Researcher: The target is a TraR/DksA family transcriptional regulator from Photobacterium.

Target sequence: MKHDIFSAEQLGKIKLVIIKAIDATKERIRNYDVSVCERDGYDQIDRANLEYDRNQNIILKNRDTIQLRSLETALVKIEQDPEDFGYCNSCGIEISLNRLFARPDSCYCLECMRIIEIKGKSNRLDACIN

Starting minibinder: SSEDDERFIRRLIRLARRIRRNFGSRRHHPLMQRLFDRIDHLLRKLDDLNRSPSEDPRKKRRKRRKIIRRLALTRNALERLDEIEKEESSN

Predicted complex (target, then binder):
């Protein structure tokens, strides 16, 4: 069944955006692992700097790991079920092309994101992955 | 399942008609008109699917389920926005 809103060409472009984002995210994750392997043997001043850098890498790696799962889910969706791709999980309306090109793993349209942020405490990354 | 789907569709149409009547008499969230248009589109798509005699029954059932799921999402959003607008009108 054809997609109701997006052409095959548009879906193809979004798929390429997803693939590029996955590759970039994997590269960032790999680079965080390399940064953690810094040499030891520093004095006490260097220990404070090293601990700060390690904590930053943990935060960034966790964020990107979640992002990678979200992007991989989007890739599976656009490949396996393209006619159902790009719809808001809250209202069922299509997510704009501009938003999909910027954030191809988006699960909500901008209007629903505004409503969710206004009404609730914003912890919405988990809703997208589900 | 088929009976449940028809009951759901009848209730959805009644709900949409009721909210649409009030929509013309009050201030409206821009998303509301898009939800009406989406419901109308999905209902037409469901009609087209039901009238397609040569479709593989398993494919037809899968497509029907997807349309019903999207209608349920749209119904929920419509109810939520209607509640928000009622709250604003009562203040």

Modeller: All structures and outcomes here are computed predictions, not experimental measurements.

Researcher: What does L73I, in the binder's helix 3, do in the first round?

Modeller: It ranks better and becomes the running best. Leucine rests against the target's N89, whereas isoleucine meets C91 in the same loop. Branching closer to the backbone may fit this loop more snugly.

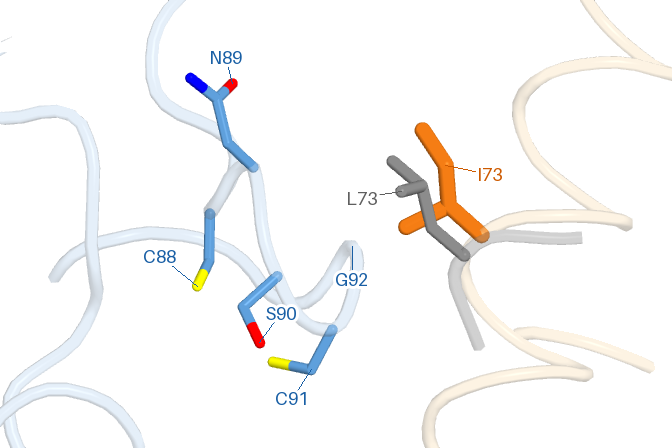
L73I beside target residues C88 to G92, with the old side chain gray, the new one orange and the target blue. In every panel, a dashed line is a polar contact in that particular model; the text goes by what most predictions agree on, which may be fewer bonds.

Researcher: And A77G, one turn along that helix?

Modeller: The ranking is about the same, so alanine stays. Glycine trades the methyl group's packing against target C91 for a backbone-to-backbone hydrogen bond with S90, while binder H41 loses contact with target D4. These changes may offset one another.

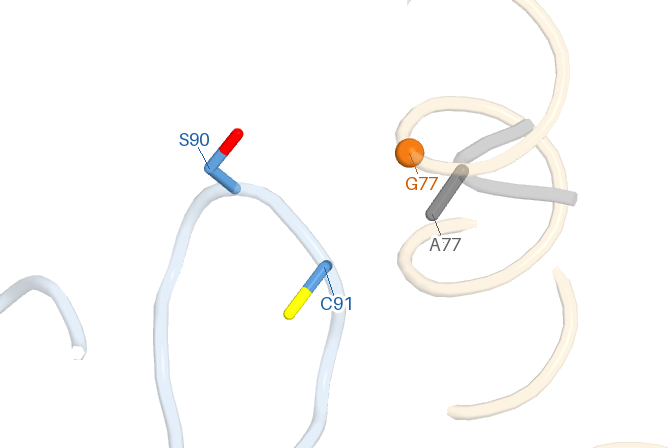
A77G with target S90 and C91.

Researcher: What about L35F in helix 2, with R70P and R80K in helix 3?

Modeller: That ranks worse and is dropped. F35 reaches target C91 as well as I93, but P70 loses the salt bridge to target D84, and K80 loses arginine's hydrogen bonds to target S90. Proline can also distort a helix, though no substitution can be blamed individually.

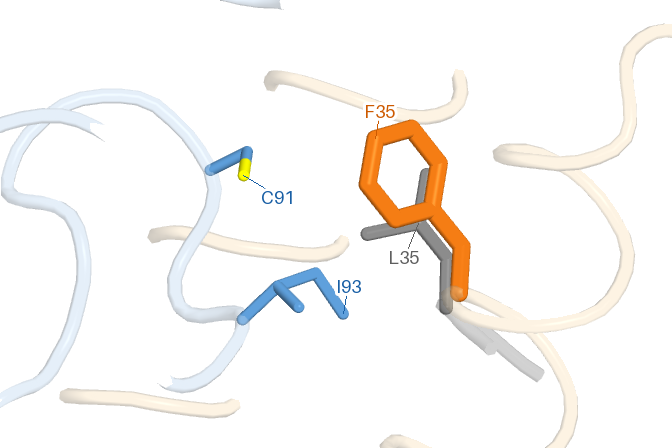
L35F with target C91 and I93.

Researcher: How do L35V and R70K fare together?

Modeller: They rank better, and both carry forward. The smaller valine still lies against target I93, and lysine keeps the salt bridge to target D84 without arginine's additional packing there. Such similar contacts don't explain the gain.

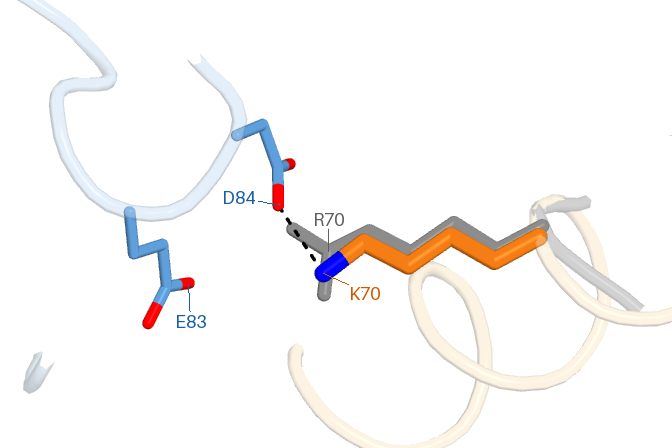
R70K near target E83 and D84.

Researcher: What happens with L31Y, V35T and R38K, all in helix 2?

Modeller: The variant ranks far worse and is discarded, with no reliable placement on the target. In the running best, L31 touches target C91 and E111, V35 touches I93, and R38 pairs with D4 while lying against Y87 and I93. Added bulk, a hydroxyl beside a hydrophobic residue, or a shorter cation could each disturb that patch.

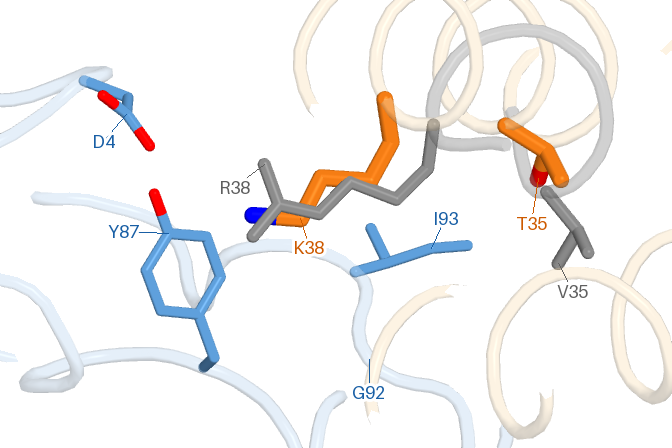
R38K and V35T with target D4, Y87, G92 and I93.

Researcher: And R38F, combined with K66R and T74M in helix 3?

Modeller: This set ranks far worse too, and is not kept. Its docking is uncertain, so only the old contacts offer clues. Phenylalanine cannot reproduce R38's salt bridge to target D4, and methionine might crowd target C91 and G92, which T74 only grazes. R66 preserves the charge that suits the target's D81, E83 and D84.

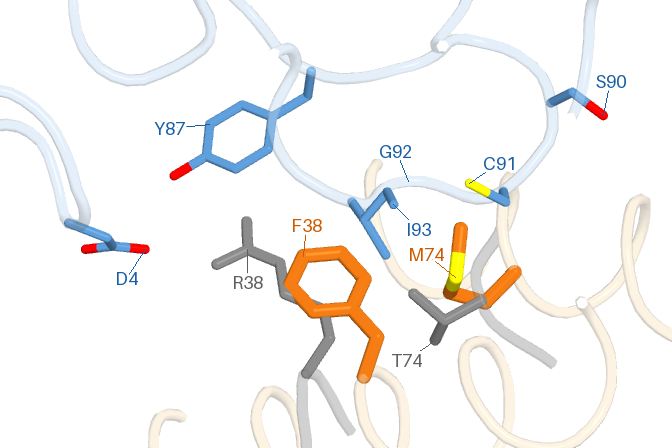
R38F and T74M with target residues including D4, Y87, C91 and G92.

Researcher: How about I9A in helix 1, with K70Q?

Modeller: There is little change in rank, and the running best stands. Position 9 makes no lasting target contact either way. Glutamine gives up the salt bridge to target D84 and just brushes Y87 and G92, suggesting that this bridge is dispensable.

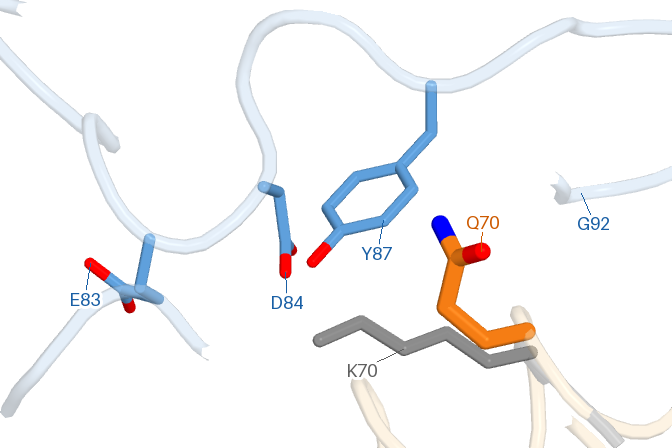
K70Q among target E83, D84, Y87 and G92.

Researcher: What comes of K45N in helix 2, with K70G?

Modeller: The pair ranks far worse and is set aside, with no dependable bound arrangement. It removes the lysines that pair with target D4 and D84, respectively. Since glutamine is tolerated at 70, the likelier causes are losing K45, losing both charges together, or glycine loosening helix 3.

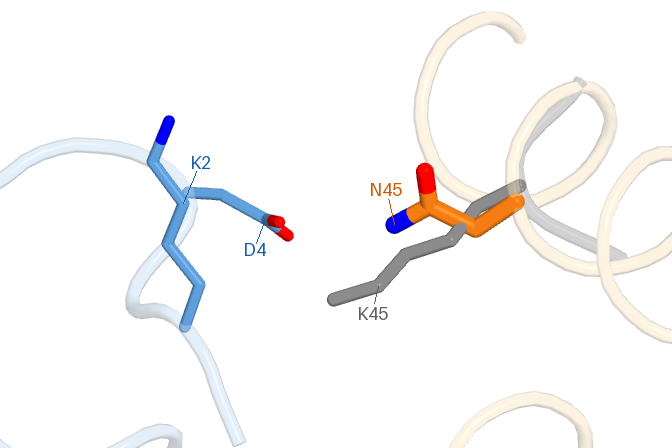
K45N near target K2 and D4, with the variant laid onto the earlier design's pose.

Researcher: And K59L with K70H, both in helix 3?

Modeller: They rank about level with the running best, so neither is adopted. Position 59 has no stable target partner before or after. Histidine replaces the salt bridge with a hydrogen bond to target D84 and leans on Y87, while binder K63 gains contact with target M1. Position 70 seems to accept several polar side chains.

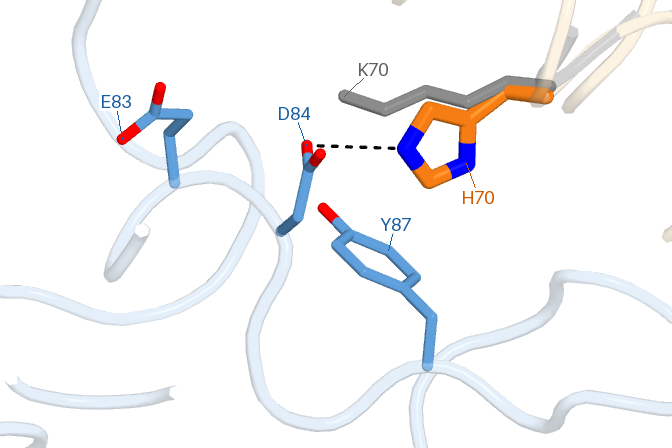
K70H with target E83, D84 and Y87.

Researcher: What about L31H in helix 2 and R62Y in helix 3?

Modeller: This round ranks better, giving a new running best. Histidine sits against target C91 and E111, as leucine does, and neither residue at 62 steadily engages the target. Binder R38 loses its packing against target I93. A polar ring may suit the neighbourhood of E111, but the contacts don't reveal which substitution helps.

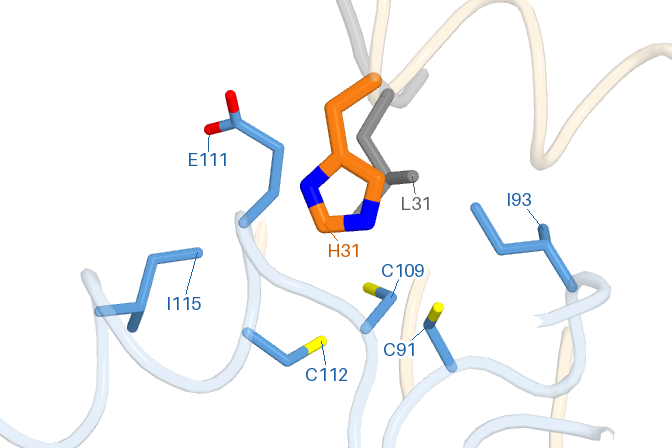
L31H with target residues including C91, I93 and E111.

Researcher: How does the design respond to H31D and R38Y, plus I84E in helix 3?

Modeller: It ranks far worse, and all three are dropped. The binder can no longer be placed with confidence. Aspartate would put negative charge beside target E111, and tyrosine cannot form R38's salt bridge with target D4. I84 only skims target I115 and K119. Together, the substitutions make the binder more negative, which plausibly suits this acidic site poorly.

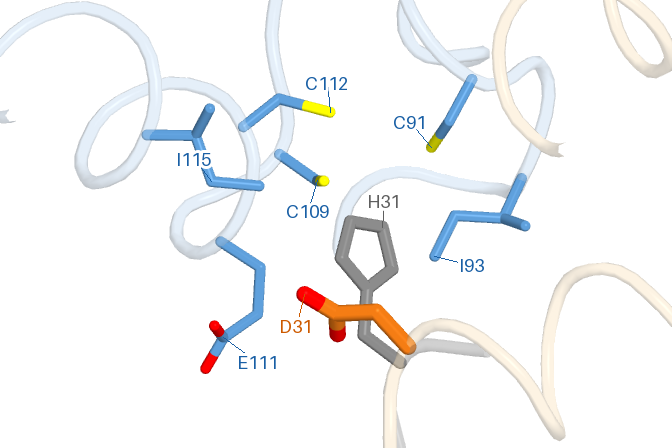
H31D near target C91, I93 and E111, with the variant superimposed on the earlier design's pose.

Researcher: What does E3G in helix 1 do alone?

Modeller: It leaves the ranking essentially unchanged and is not retained. Neither glutamate nor glycine holds a target contact here, consistent with a position that contributes little to the interface.

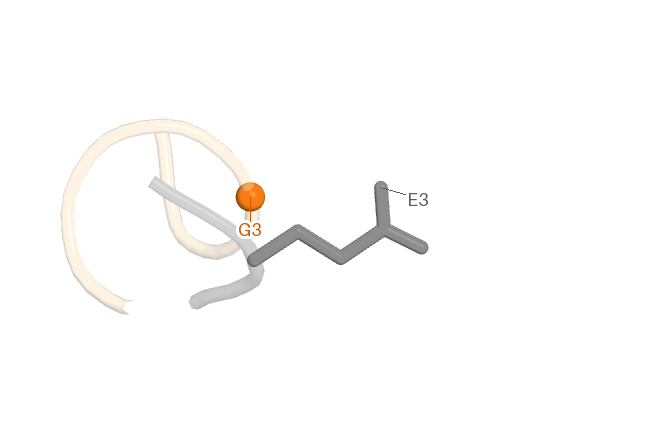
E3G, with no target residue close enough to draw.

Researcher: And R80A by itself?

Modeller: That ranks worse, so arginine stays. R80 hydrogen-bonds to both the backbone and side chain of target S90, whereas alanine makes no persistent contact. Because this substitution stands alone, it is good evidence that arginine's long reach and hydrogen-bond donors matter here.

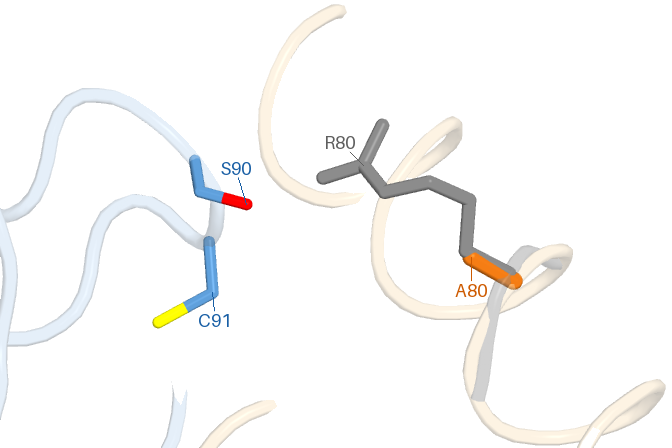
R80A with target S90 and C91.

Researcher: What if R80L comes with R34N in helix 2?

Modeller: The result ranks far worse and is discarded. L80 loses the bonds to target S90 and only grazes I115. N34 loses the salt bridge to target E94 and most of the packing against I93, and binder H31 comes away from target C91. The larger drop than with R80A suggests that R34 matters too, although leucine could carry its own cost.

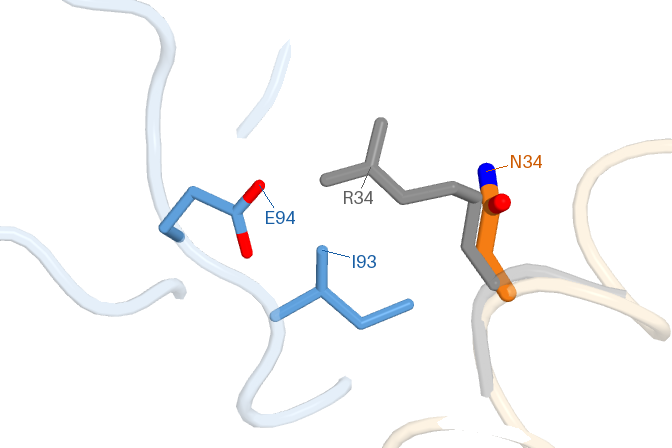
R34N beside target I93 and E94.

Researcher: How about H41F in helix 2, with A77G and E87V in helix 3?

Modeller: Together they rank better, and all three enter the running best. F41 keeps histidine's packing against target D4 without the hydrogen bond. G77 lightly touches target S90 and C91, and V87 loses a faint contact with target K119. Binder T74 now settles against target G92, while R38 loses its hydrogen bond there and I73 leaves target C91. A77G alone was neutral earlier, so the gain may come from the other two or from the combination.

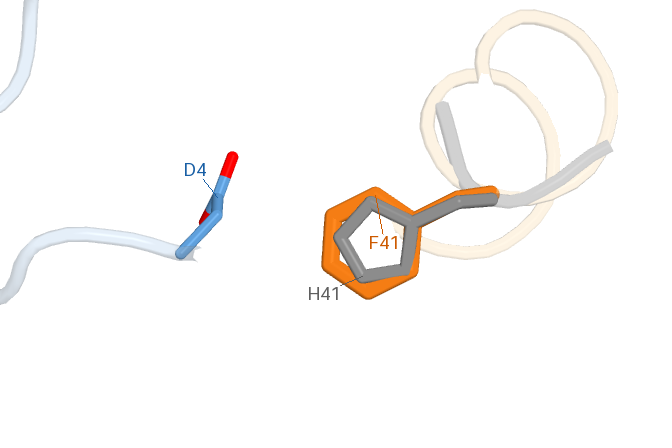
H41F beside target D4.

Researcher: What follows from R38A, with K70R and L81M in helix 3?

Modeller: The rank hardly moves, and the running best is unchanged. A38 gives up contacts with target D4 and Y87, but R70 picks up both, forming a salt bridge to D4 and hydrogen-bonding and packing with Y87. One arginine appears to cover for the other. M81 loses only a glancing contact with target I115.

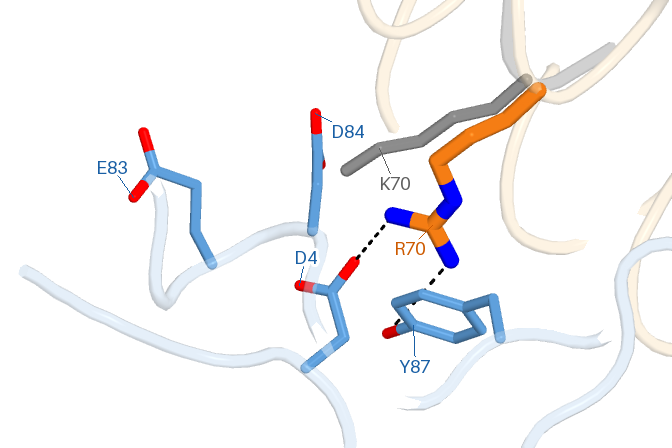
K70R with target D4, E83, D84 and Y87.

Researcher: And F41L, K45R and K66E?

Modeller: This combination ranks worse and is left behind. L41 and R45 preserve the packing and salt bridge with target D4. E66, however, replaces salt bridges to target D81, E83 and D84 with a negative charge near D81 and D84. That reversal is the likeliest cause, even though binder R69 gains a bridge to target D84.

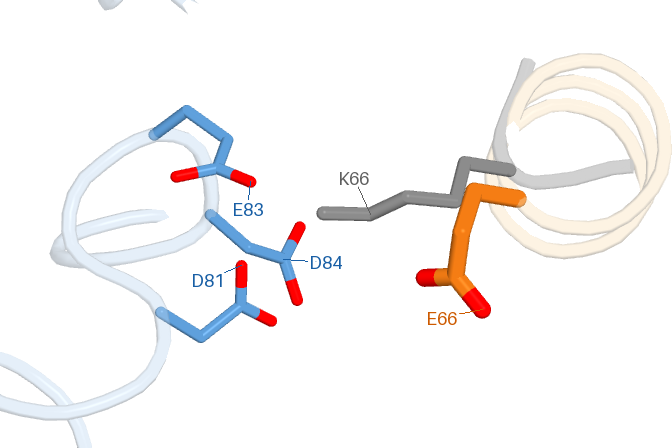
K66E facing target D81, E83 and D84.

Researcher: Which design is best overall?

Modeller: The one carrying L31H, L35V, H41F, R62Y, R70K, L73I, A77G and E87V. It ranks far better than the start, and its interface is predicted with confidence.

Final sequence: SSEDDERFIRRLIRLARRIRRNFGSRRHHPHMQRVFDRIDFLLRKLDDLNRSPSEDPRKKRYKRRKIIRKLAITRNGLERLDEIEKVESSN

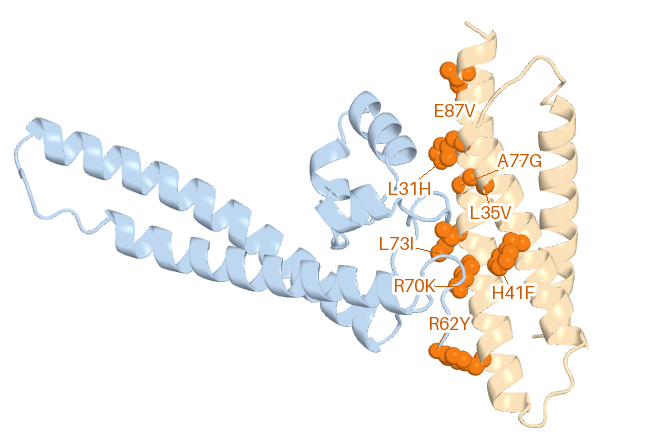
The final complex, with the target pale blue, the binder pale orange and side chains that differ from the start as orange spheres.

Researcher: What does this target want from a binder?

Modeller: The predictions favor positive side chains on helices 2 and 3 facing the target's acidic loops. Binder R34 pairs with target E94, R38 and K45 with D4, and K66 with D81, E83 and D84. Binder K70 also pairs with D84, but glutamine and histidine are tolerated there. Arginine is favored at binder position 80, where it hydrogen-bonds to target S90.

Around those polar contacts, the favored packing puts binder H31 against target C91 and E111, a compact hydrophobic V35 against C91, F41 against D4, a small T74 against G92, and I84 against I115.

The predictions argue against acids at binder positions 31 and 66, proline or glycine at 70, stripping the charge from 34 or 45, and replacing R38 without another arginine to take over its partners. Those cautions come from combined substitutions, so they are less certain than the case for keeping R80.